This site poses a mixed chemical problem. Acidic side chains lie among aromatic and aliphatic ones, with a histidine and a lysine nearby, so a binder must bury greasy surface and also satisfy charge. The target is the CENP-V/GFA domain-containing protein from Vibrio, and the binder is a nanobody. Every structure and effect below was computed, not measured: each effect rests on a structure prediction model's own scoring of the interface.

Target sequence: MANTGKCLCGNVSLTVESVTGEVLACHCQSCRRWASGAFMPFNAGESIALDGVDSIKIHQSSDHGERAFCSNCGSSLYFFYKPDSTYMVSTGLFEDTSSFSLTKQIFTEEKPSFYELS

Starting nanobody: EVQLVESGGGLVQPGGSLRLSCAASGVTSRNTAMGWFRQAPGKGREFVATHKITEKKERTNYADSVKGRFTISRDNAGNSVYLQMNSLRAEDTAVYYCLFLNLESEFPTDEDLYWGQGTQVTVSS

Here is the predicted structure of the unmutated complex.
């Protein structure tokens, strides 16, 4: 399904209600420590469906954010932004990326100089 | 600039009720979230409840620990948020912080987020 993504090992599947196609790149240090580069999610809204929950761990990375990842393979799954209860889902989980477009970059003042995104 | 004024905290016995209020001024956005986080001494901040208004939708979300006991609501203008807290327990003791989030962006960040100063809720016999 175009709305379902998987982690690297396949233990976790994540299904979203719709894919808007708009992708964010976050360059903050927390995202770079987590993703080894910009973290590039899309906004999946308030509801996602998960399969393989025994292989999901959640790290409370700040007062307002949680980072979910696969406990077997380490794949990032989502950042949950608590103030609006929104799942920012990793684009890397999805095989079909033809609808994705990078539309916004944030924390560009924290972006290291060794890479550029256009 | 958005400013938040909280009220309604206090001391209450277990099983009692309190109603928190938070008024936002300086709001220019049509799509907004308002809600509450709380922080008990020695612990991190904890999500309590949020009320979102977007163009055609209103949505509430609650932490599992407060579902069925707490109810979040907004006034008709959407600039004030209320938290009715019933069946209060000792573990509900915390500073409760009102929040306001501007949702005009597809990707809101903490630059769109405003916090109140906090109001103390103490549940004690």
């Amino acid at each position: 399904m175009a709305n379902t993504g998987k982690c690297l090992c396949g233990n976790v599947s994540l299904t979203v209600e719709s894919v808007t196609g708009e992708v964010l790149a976050c360059h903050c240090q927390s995202c770079r420590r987590w993703a080894s580069g910009a973290f590039m999610p899309f906004n999946a809204g308030e509801s996602i469906a998960l399969d393989g929950v025994d292989s999901i761990k959640i790290h409370q990375s700040s007062d307002h954010g949680e980072r979910a990842f696969c406990s077997n393979c380490g794949s990032s799954l989502y950042f949950f932004y608590k103030p609006d209860s929104t799942y920012m889902v990793s684009t890397g989980l999805f095989e079909d990326t033809s609808s994705f477009s990078l539309t916004k970059q944030i924390f560009t003042e924290e972006k290291p100089s060794f890479y550029e995104l256009s | 600039e958005v400013q938040l004024v909280e009220s309604g905290g206090g001391l209450v016995q277990p099983g009692g009720s309190l109603r928190l209020s938070c008024a936002a001024s300086g709001v220019t956005s049509r799509n907004t979230a308002m809600g509450w986080f709380r922080q008990a001494p020695g612990k991190g901040r904890e999500f309590v409840a949020t009320h979102k208004i977007t163009e055609k939708k209103e949505r509430t979300n609650y932490a599992d620990s407060v579902k069925g006991r707490f109810t979040i609501s907004r006034d008709n203008a959407g600039n004030s948020v209320y938290l009715q807290m019933n069946s209060l327990r000792a573990e509900d003791t915390a500073v409760y912080y009102c929040l306001f989030l501007n949702l005009e962006s597809e990707f809101p960040t903490d630059e769109d987020l405003y916090w109140g100063q906090g109001t103390q809720v103490t549940v004690s016999s």

Numbering runs sequentially along each chain, not by an antibody scheme. In the starting model, the third binding loop (CDR3) supplied most of the contacts. Binder F107 lay against target E22, V23, L24, F42, N43, M88 and K104, while binder L101 and L113 covered the target's P83. From CDR2, binder K52 and R59 both formed salt bridges with target E46. Binder E106, also in CDR3, sat near target E22, an acid beside an acid. This design was the first running best.

Mutant 1: L101V, L113M

Both swaps fell in CDR3 and kept the side chains hydrophobic. Binder L101 had packed against target Y81, P83 and D84, and binder L113 against P83.

The pair was expected to hurt badly, and the running best stayed as it was. The model gave no reliable placement, so no new contacts can be read. Valine is shorter than leucine and may have filled less of the space near P83, but the two swaps were not separated.

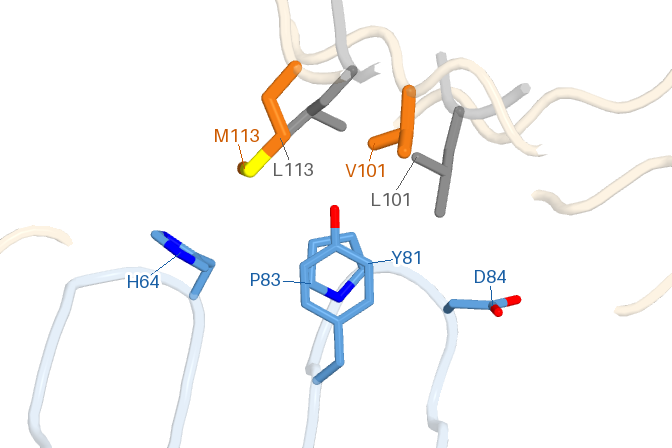
Close-up of L101V and L113M near target H64, Y81, P83 and D84, with the old side chains gray, the new ones orange and the target's residues blue. In every panel, a dashed line is a polar contact in that particular model; a bond that most other predictions lack is treated as absent in the text.

Mutant 2: F107W, D110F

Binder F107 was the broad aromatic contact described above. Binder D110, further along CDR3, hydrogen-bonded to target H64 and Y81 and packed on H64. Both positions now carried large aromatics.

This was a poorer predicted binder, and neither swap was kept. W107 still covered L24, F42, N43, M88 and K104 but lost E22 and V23. F110 packed on H64 and Y81 without the hydrogen bonds, and binder S105 lost its own to K104. A likely reason is that phenylalanine has no polar group to replace the carboxylate of D110.

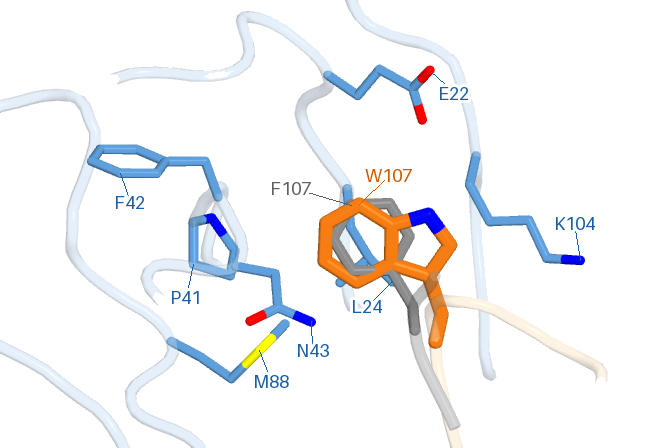
Close-up of F107W beside target E22, L24, P41, F42, N43, M88 and K104.

Mutant 3: A33V, K57G, E106L

Binder A33, in CDR1, only grazed target P83, and K57, in CDR2, had no steady contact. Binder E106 packed on target N43 and made a backbone hydrogen bond to it, with its acid close to E22.

The mutant ranked better, and all three swaps were carried forward. V33 now packed on D84. L106 lay against E22 and N43 and kept the backbone hydrogen bond, while G57 still touched nothing. Binder N61 gained a hydrogen bond to E46, though L101 lost Y81 and F107 lost F42. Removing a negative charge from beside E22 probably helped, but the three swaps were never tested apart.

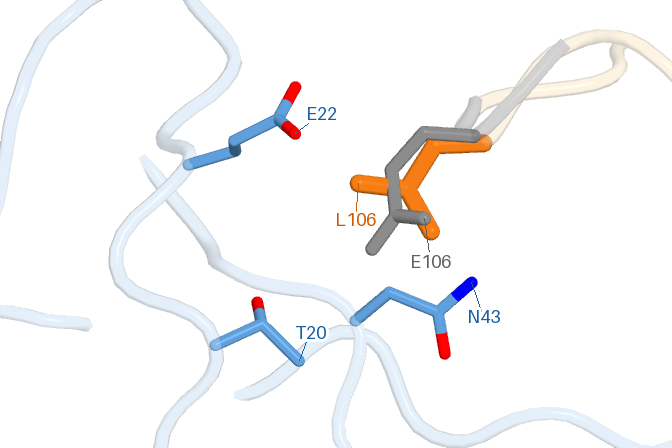
Close-up of E106L near target T20, E22 and N43.

Mutant 4: T50Y, L103K, L106K

Binder T50, in CDR2, lightly touched target P83 and S85, and L103, in CDR3, brushed D84. Binder L106 packed on E22 and N43. The swaps brought in one aromatic and two positive charges.

The predicted effect was negative, so the running best did not change. Yet the new side chains looked well occupied: Y50 packed on P83, D84 and S85 and hydrogen-bonded to S85, K103 paired with D84, and K106 paired with E22. Elsewhere, V33 lost D84, F37 lost H64 and N61 lost its hydrogen bond to E46. Perhaps the new polar contacts did not repay those losses; the contacts alone do not settle it.

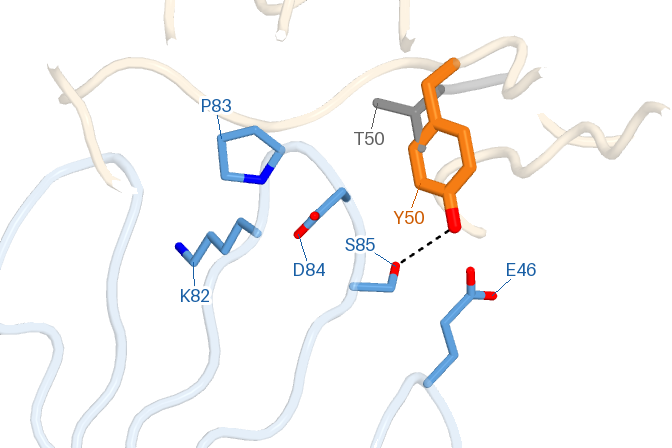
Close-up of T50Y with target E46, K82, P83, D84 and S85.

Mutant 5: R59N, D110P

Binder R59 held target E46 through a salt bridge and packing, and hydrogen-bonded to S47. Binder D110 hydrogen-bonded to H64 and Y81, with a further backbone hydrogen bond to Y81.

These swaps made a far poorer predicted binder and were dropped. N59 kept only a hydrogen bond to E46, and P110 packed on the target's F107 instead. Hydrogen bonds from N61 to E46 and from S105 to K104 also disappeared. Each swap removed a charged side chain that had polar partners, which plausibly explains the drop, though how much each contributed is unknown.

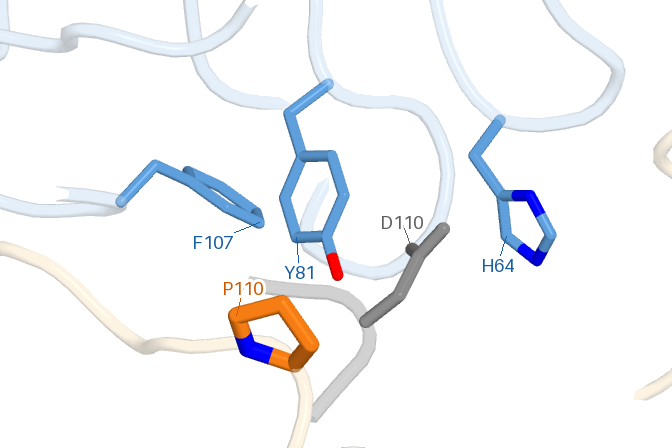
Close-up of D110P with target H64, Y81 and F107.

Mutant 6: T109S, L113P

Binder T109 made a backbone hydrogen bond to target Y81 and packed on the target's F107. Binder L113 again covered P83. Serine is threonine without its methyl group; proline is a larger departure from leucine.

The pair ranked much worse, leaving the running best in place. No dependable pose emerged, so the new contacts are unknown. Proline restricts the backbone, which may have disturbed the loop, but the effect of T109S cannot be ruled out.

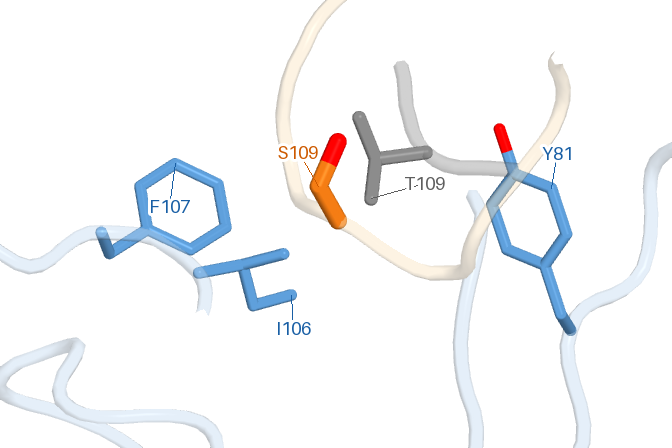
Close-up of T109S near target Y81, I106 and F107, with the mutant laid onto the earlier design's pose.

Mutant 7: T50V, L113W

Binder T50 still made only light contact with target P83 and S85, and L113 packed on P83. One swap exchanged a hydroxyl for a methyl group; the other put a bulky aromatic in place of leucine.

Together they were expected to hurt severely, and neither was adopted. The interface could not be placed with confidence. Tryptophan is much larger than leucine and may not have fitted against P83, although T50V remains a possible contributor.

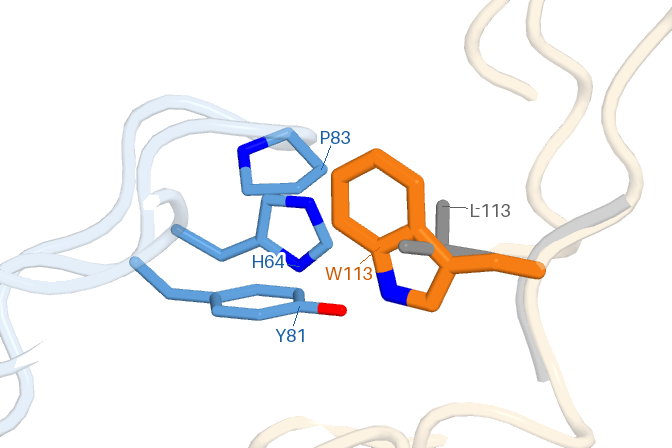
Close-up of L113W near target H64, Y81 and P83, with the mutant laid onto the earlier design's pose.

Mutant 8: T50I, K52D, F107T

Besides T50, two major contacts changed. Binder K52 had a salt bridge with target E46 and a side-chain hydrogen bond to the backbone of D84. Binder F107 packed on E22, V23, L24, M88 and K104.

The predicted effect was strongly negative, and the earlier design was retained. The model offered no trustworthy arrangement to inspect. K52D would set a negative charge near E46 and D84, a probable source of repulsion, but the loss of the F107 aromatic came with it.

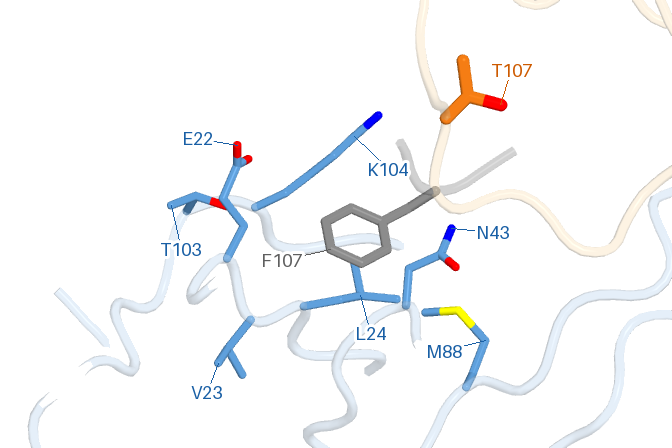
Close-up of F107T near target E22, V23, L24, N43, M88, T103 and K104, with the mutant laid onto the earlier design's pose.

Mutant 9: L103A, D110E

Binder L103 brushed target D84. Binder D110 had its hydrogen bonds to H64 and Y81. Alanine shortened the first side chain, while glutamate kept the acid of the second on a longer one.

This mutant ranked far worse, so the running best stood. A103 still only grazed D84. E110 kept a hydrogen bond to H64 but lost those to Y81, and the V33, N61 and S105 contacts with D84, E46 and K104 went too. K52 gained a salt bridge with D84, evidently not enough to compensate. Glutamate's extra length may have misplaced the acid, though L103A is not excluded.

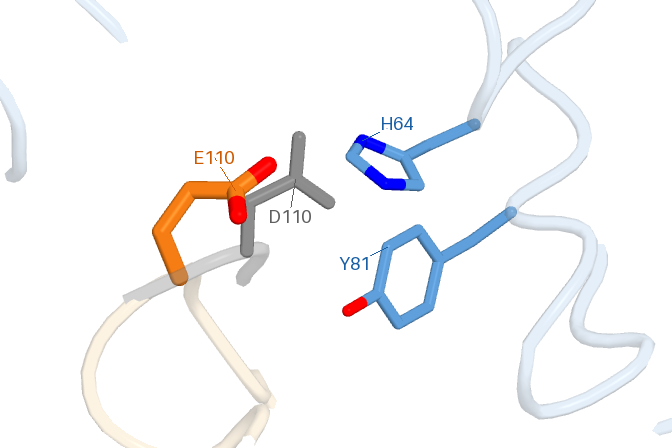
Close-up of D110E with target H64 and Y81.

Mutant 10: I53R, L103I

Binder I53, in CDR2, had no steady target contact, and L103 sat lightly by target D84. One swap introduced a positive charge; the other merely rearranged an aliphatic side chain.

It was a better predicted binder, and both swaps joined the running best. R53 still touched nothing steadily, and I103 still only brushed D84. Binder K52 now packed on D84 and paired with it as well as with E46, while V33 lost its packing there. That second salt bridge may have helped, but the same gain accompanied a large drop in mutant 9, so the cause is uncertain.

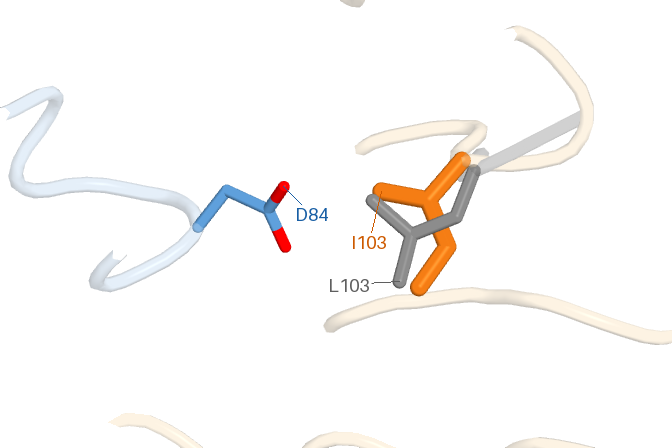
Close-up of L103I near target D84.

Mutant 11: T50A, K52I, L106Y

Binder K52 now bridged target E46 and D84, L106 packed on E22 with a backbone hydrogen bond to N43, and T50 lightly touched P83 and S85.

The swaps were expected to hurt a great deal and were not kept. I52 only skimmed P83 and D84, Y106 held E22 but lost the hydrogen bond to N43, and A50 barely met P83. Binder F107 also lost K104. The clearest likely cost was the charge of K52, since isoleucine cannot pair with either acid.

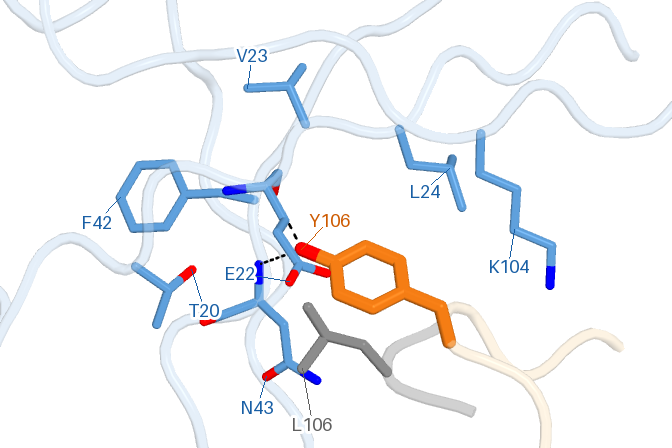
Close-up of L106Y with target T20, E22, V23, L24, F42, N43 and K104.

Mutant 12: K52W, D110N

Binder K52 again gave up its two salt bridges, this time to an aromatic. Binder D110, bonded to target H64 and Y81, became its neutral amide.

The result was a much poorer predicted binder, and the running best was unchanged. No reliable pose was available. Both swaps removed a charge from a polar contact, a reasonable explanation that does not show which mattered more.

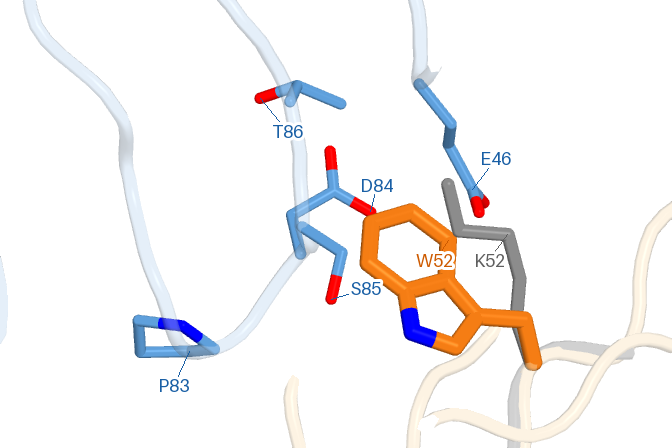
Close-up of K52W near target E46, P83, D84, S85 and T86, with the mutant laid onto the earlier design's pose.

Mutant 13: K56E, E104D

Neither binder K56, in CDR2, nor E104, in CDR3, had a steady contact with the target. The first swap reversed a charge; the second shortened an acid.

This one ranked better and became the running best. E56 and D104 still touched nothing steadily, and the only listed change was the loss of a hydrogen bond from N61 to target S85. The contacts do not explain the gain.

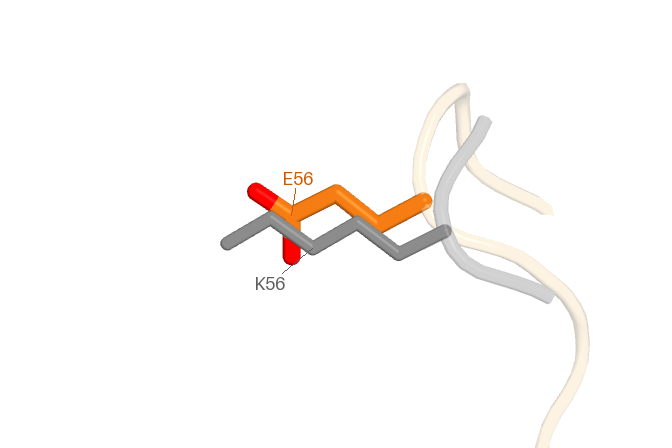
Close-up of K56E, with no target residue close enough to be drawn.

Mutant 14: V33I, L101I, L113P

Binder V33 grazed target P83 and D84, L101 packed on Y81, P83 and D84, and L113 packed on P83. Two swaps stayed aliphatic and the third brought in proline.

The predicted effect was negative and large; all three swaps were set aside. The pose shifted. I33 packed on D84, I101 kept Y81 and P83 but lost D84, and P113 moved onto H64. Binder K52 lost its salt bridge with E46, a plausible part of the cost, but no single swap can be blamed.

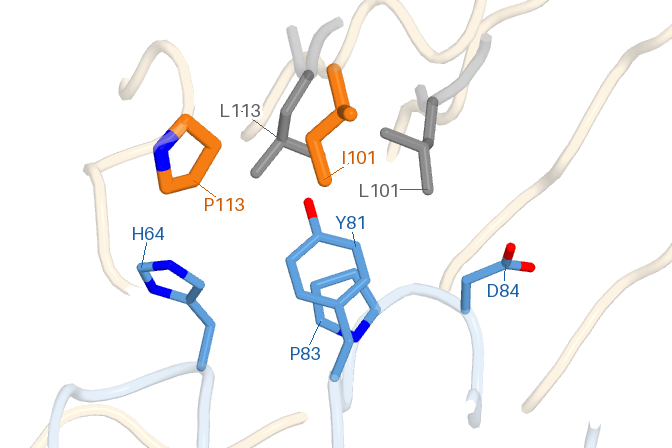
Close-up of L101I and L113P with target H64, Y81, P83 and D84.

Mutant 15: P108D, T109N

Binder P108 lay lightly by target Y81 and D84. Its neighbor T109 made a backbone hydrogen bond to Y81 and packed on the target's F107.

The pair ranked far worse and was not carried forward. In a shifted pose, D108 packed on F79, while N109 only touched F107 and lost the hydrogen bond to Y81. Binder K52 also lost D84. A new negative charge in a loop that had rested near D84 may have been unfavorable, though T109N changed at the same time.

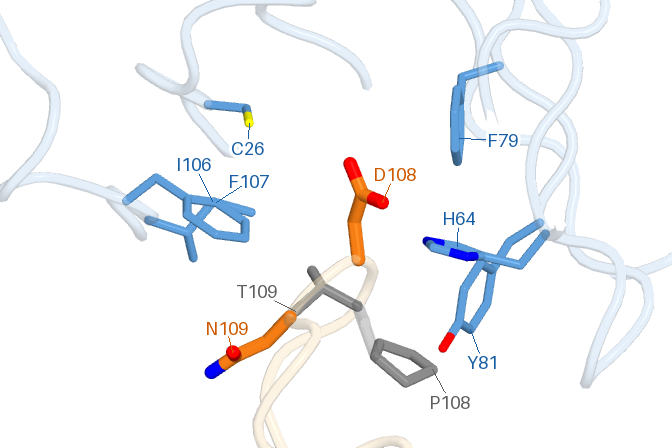
Close-up of P108D and T109N with target C26, H64, F79, Y81, I106 and F107, with the old binder laid onto the new pose.

The final design

The overall best was mutant 13, which ranked far better than the starting nanobody. It carries A33V, I53R, K56E, K57G, L103I, E104D and E106L.

Final nanobody: EVQLVESGGGLVQPGGSLRLSCAASGVTSRNTVMGWFRQAPGKGREFVATHKRTEEGERTNYADSVKGRFTISRDNAGNSVYLQMNSLRAEDTAVYYCLFLNIDSLFPTDEDLYWGQGTQVTVSS

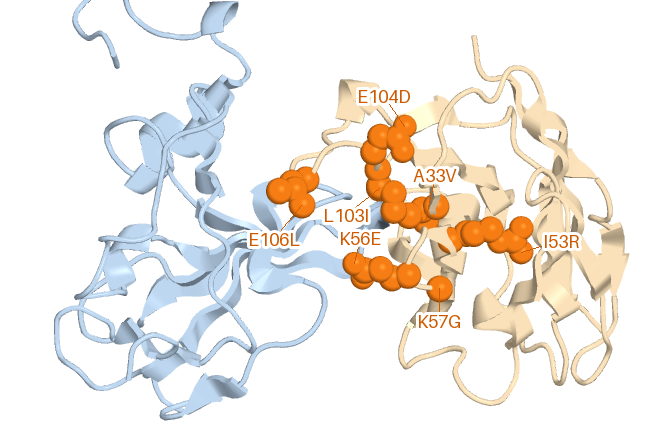
The whole final complex, with the target pale blue, the binder pale orange and the side chains that differ from the start shown as orange spheres.

What this target wants from a binder

The predictions favor a positive side chain at binder position 52, facing target E46 and D84; aspartate, isoleucine and tryptophan all came with large drops. Arginine at 59 also suits E46, and its one replacement, asparagine, fared badly alongside D110P. At 110, aspartate is favored beside H64 and Y81: phenylalanine, proline, glutamate and asparagine all accompanied losses.

The greasy contacts look equally particular. Phenylalanine at 107 suits the patch from E22 to K104 better than tryptophan or threonine did in their combinations. Leucine is favored at 101 and 113, near P83, and even similar hydrophobic replacements there came with large drops. At 106, leucine is preferred to an acid beside E22, while lysine and tyrosine did not improve on it. Threonine at 50 and 109 and proline at 108 are also best left alone.

Things to avoid are added negative charge near E46 and D84, and proline at 110 or 113. Most of these swaps were tested in company, so the lessons describe positions more securely than individual causes. The gains from mutants 10 and 13 came largely from residues with little or no target contact, and their origin remains open.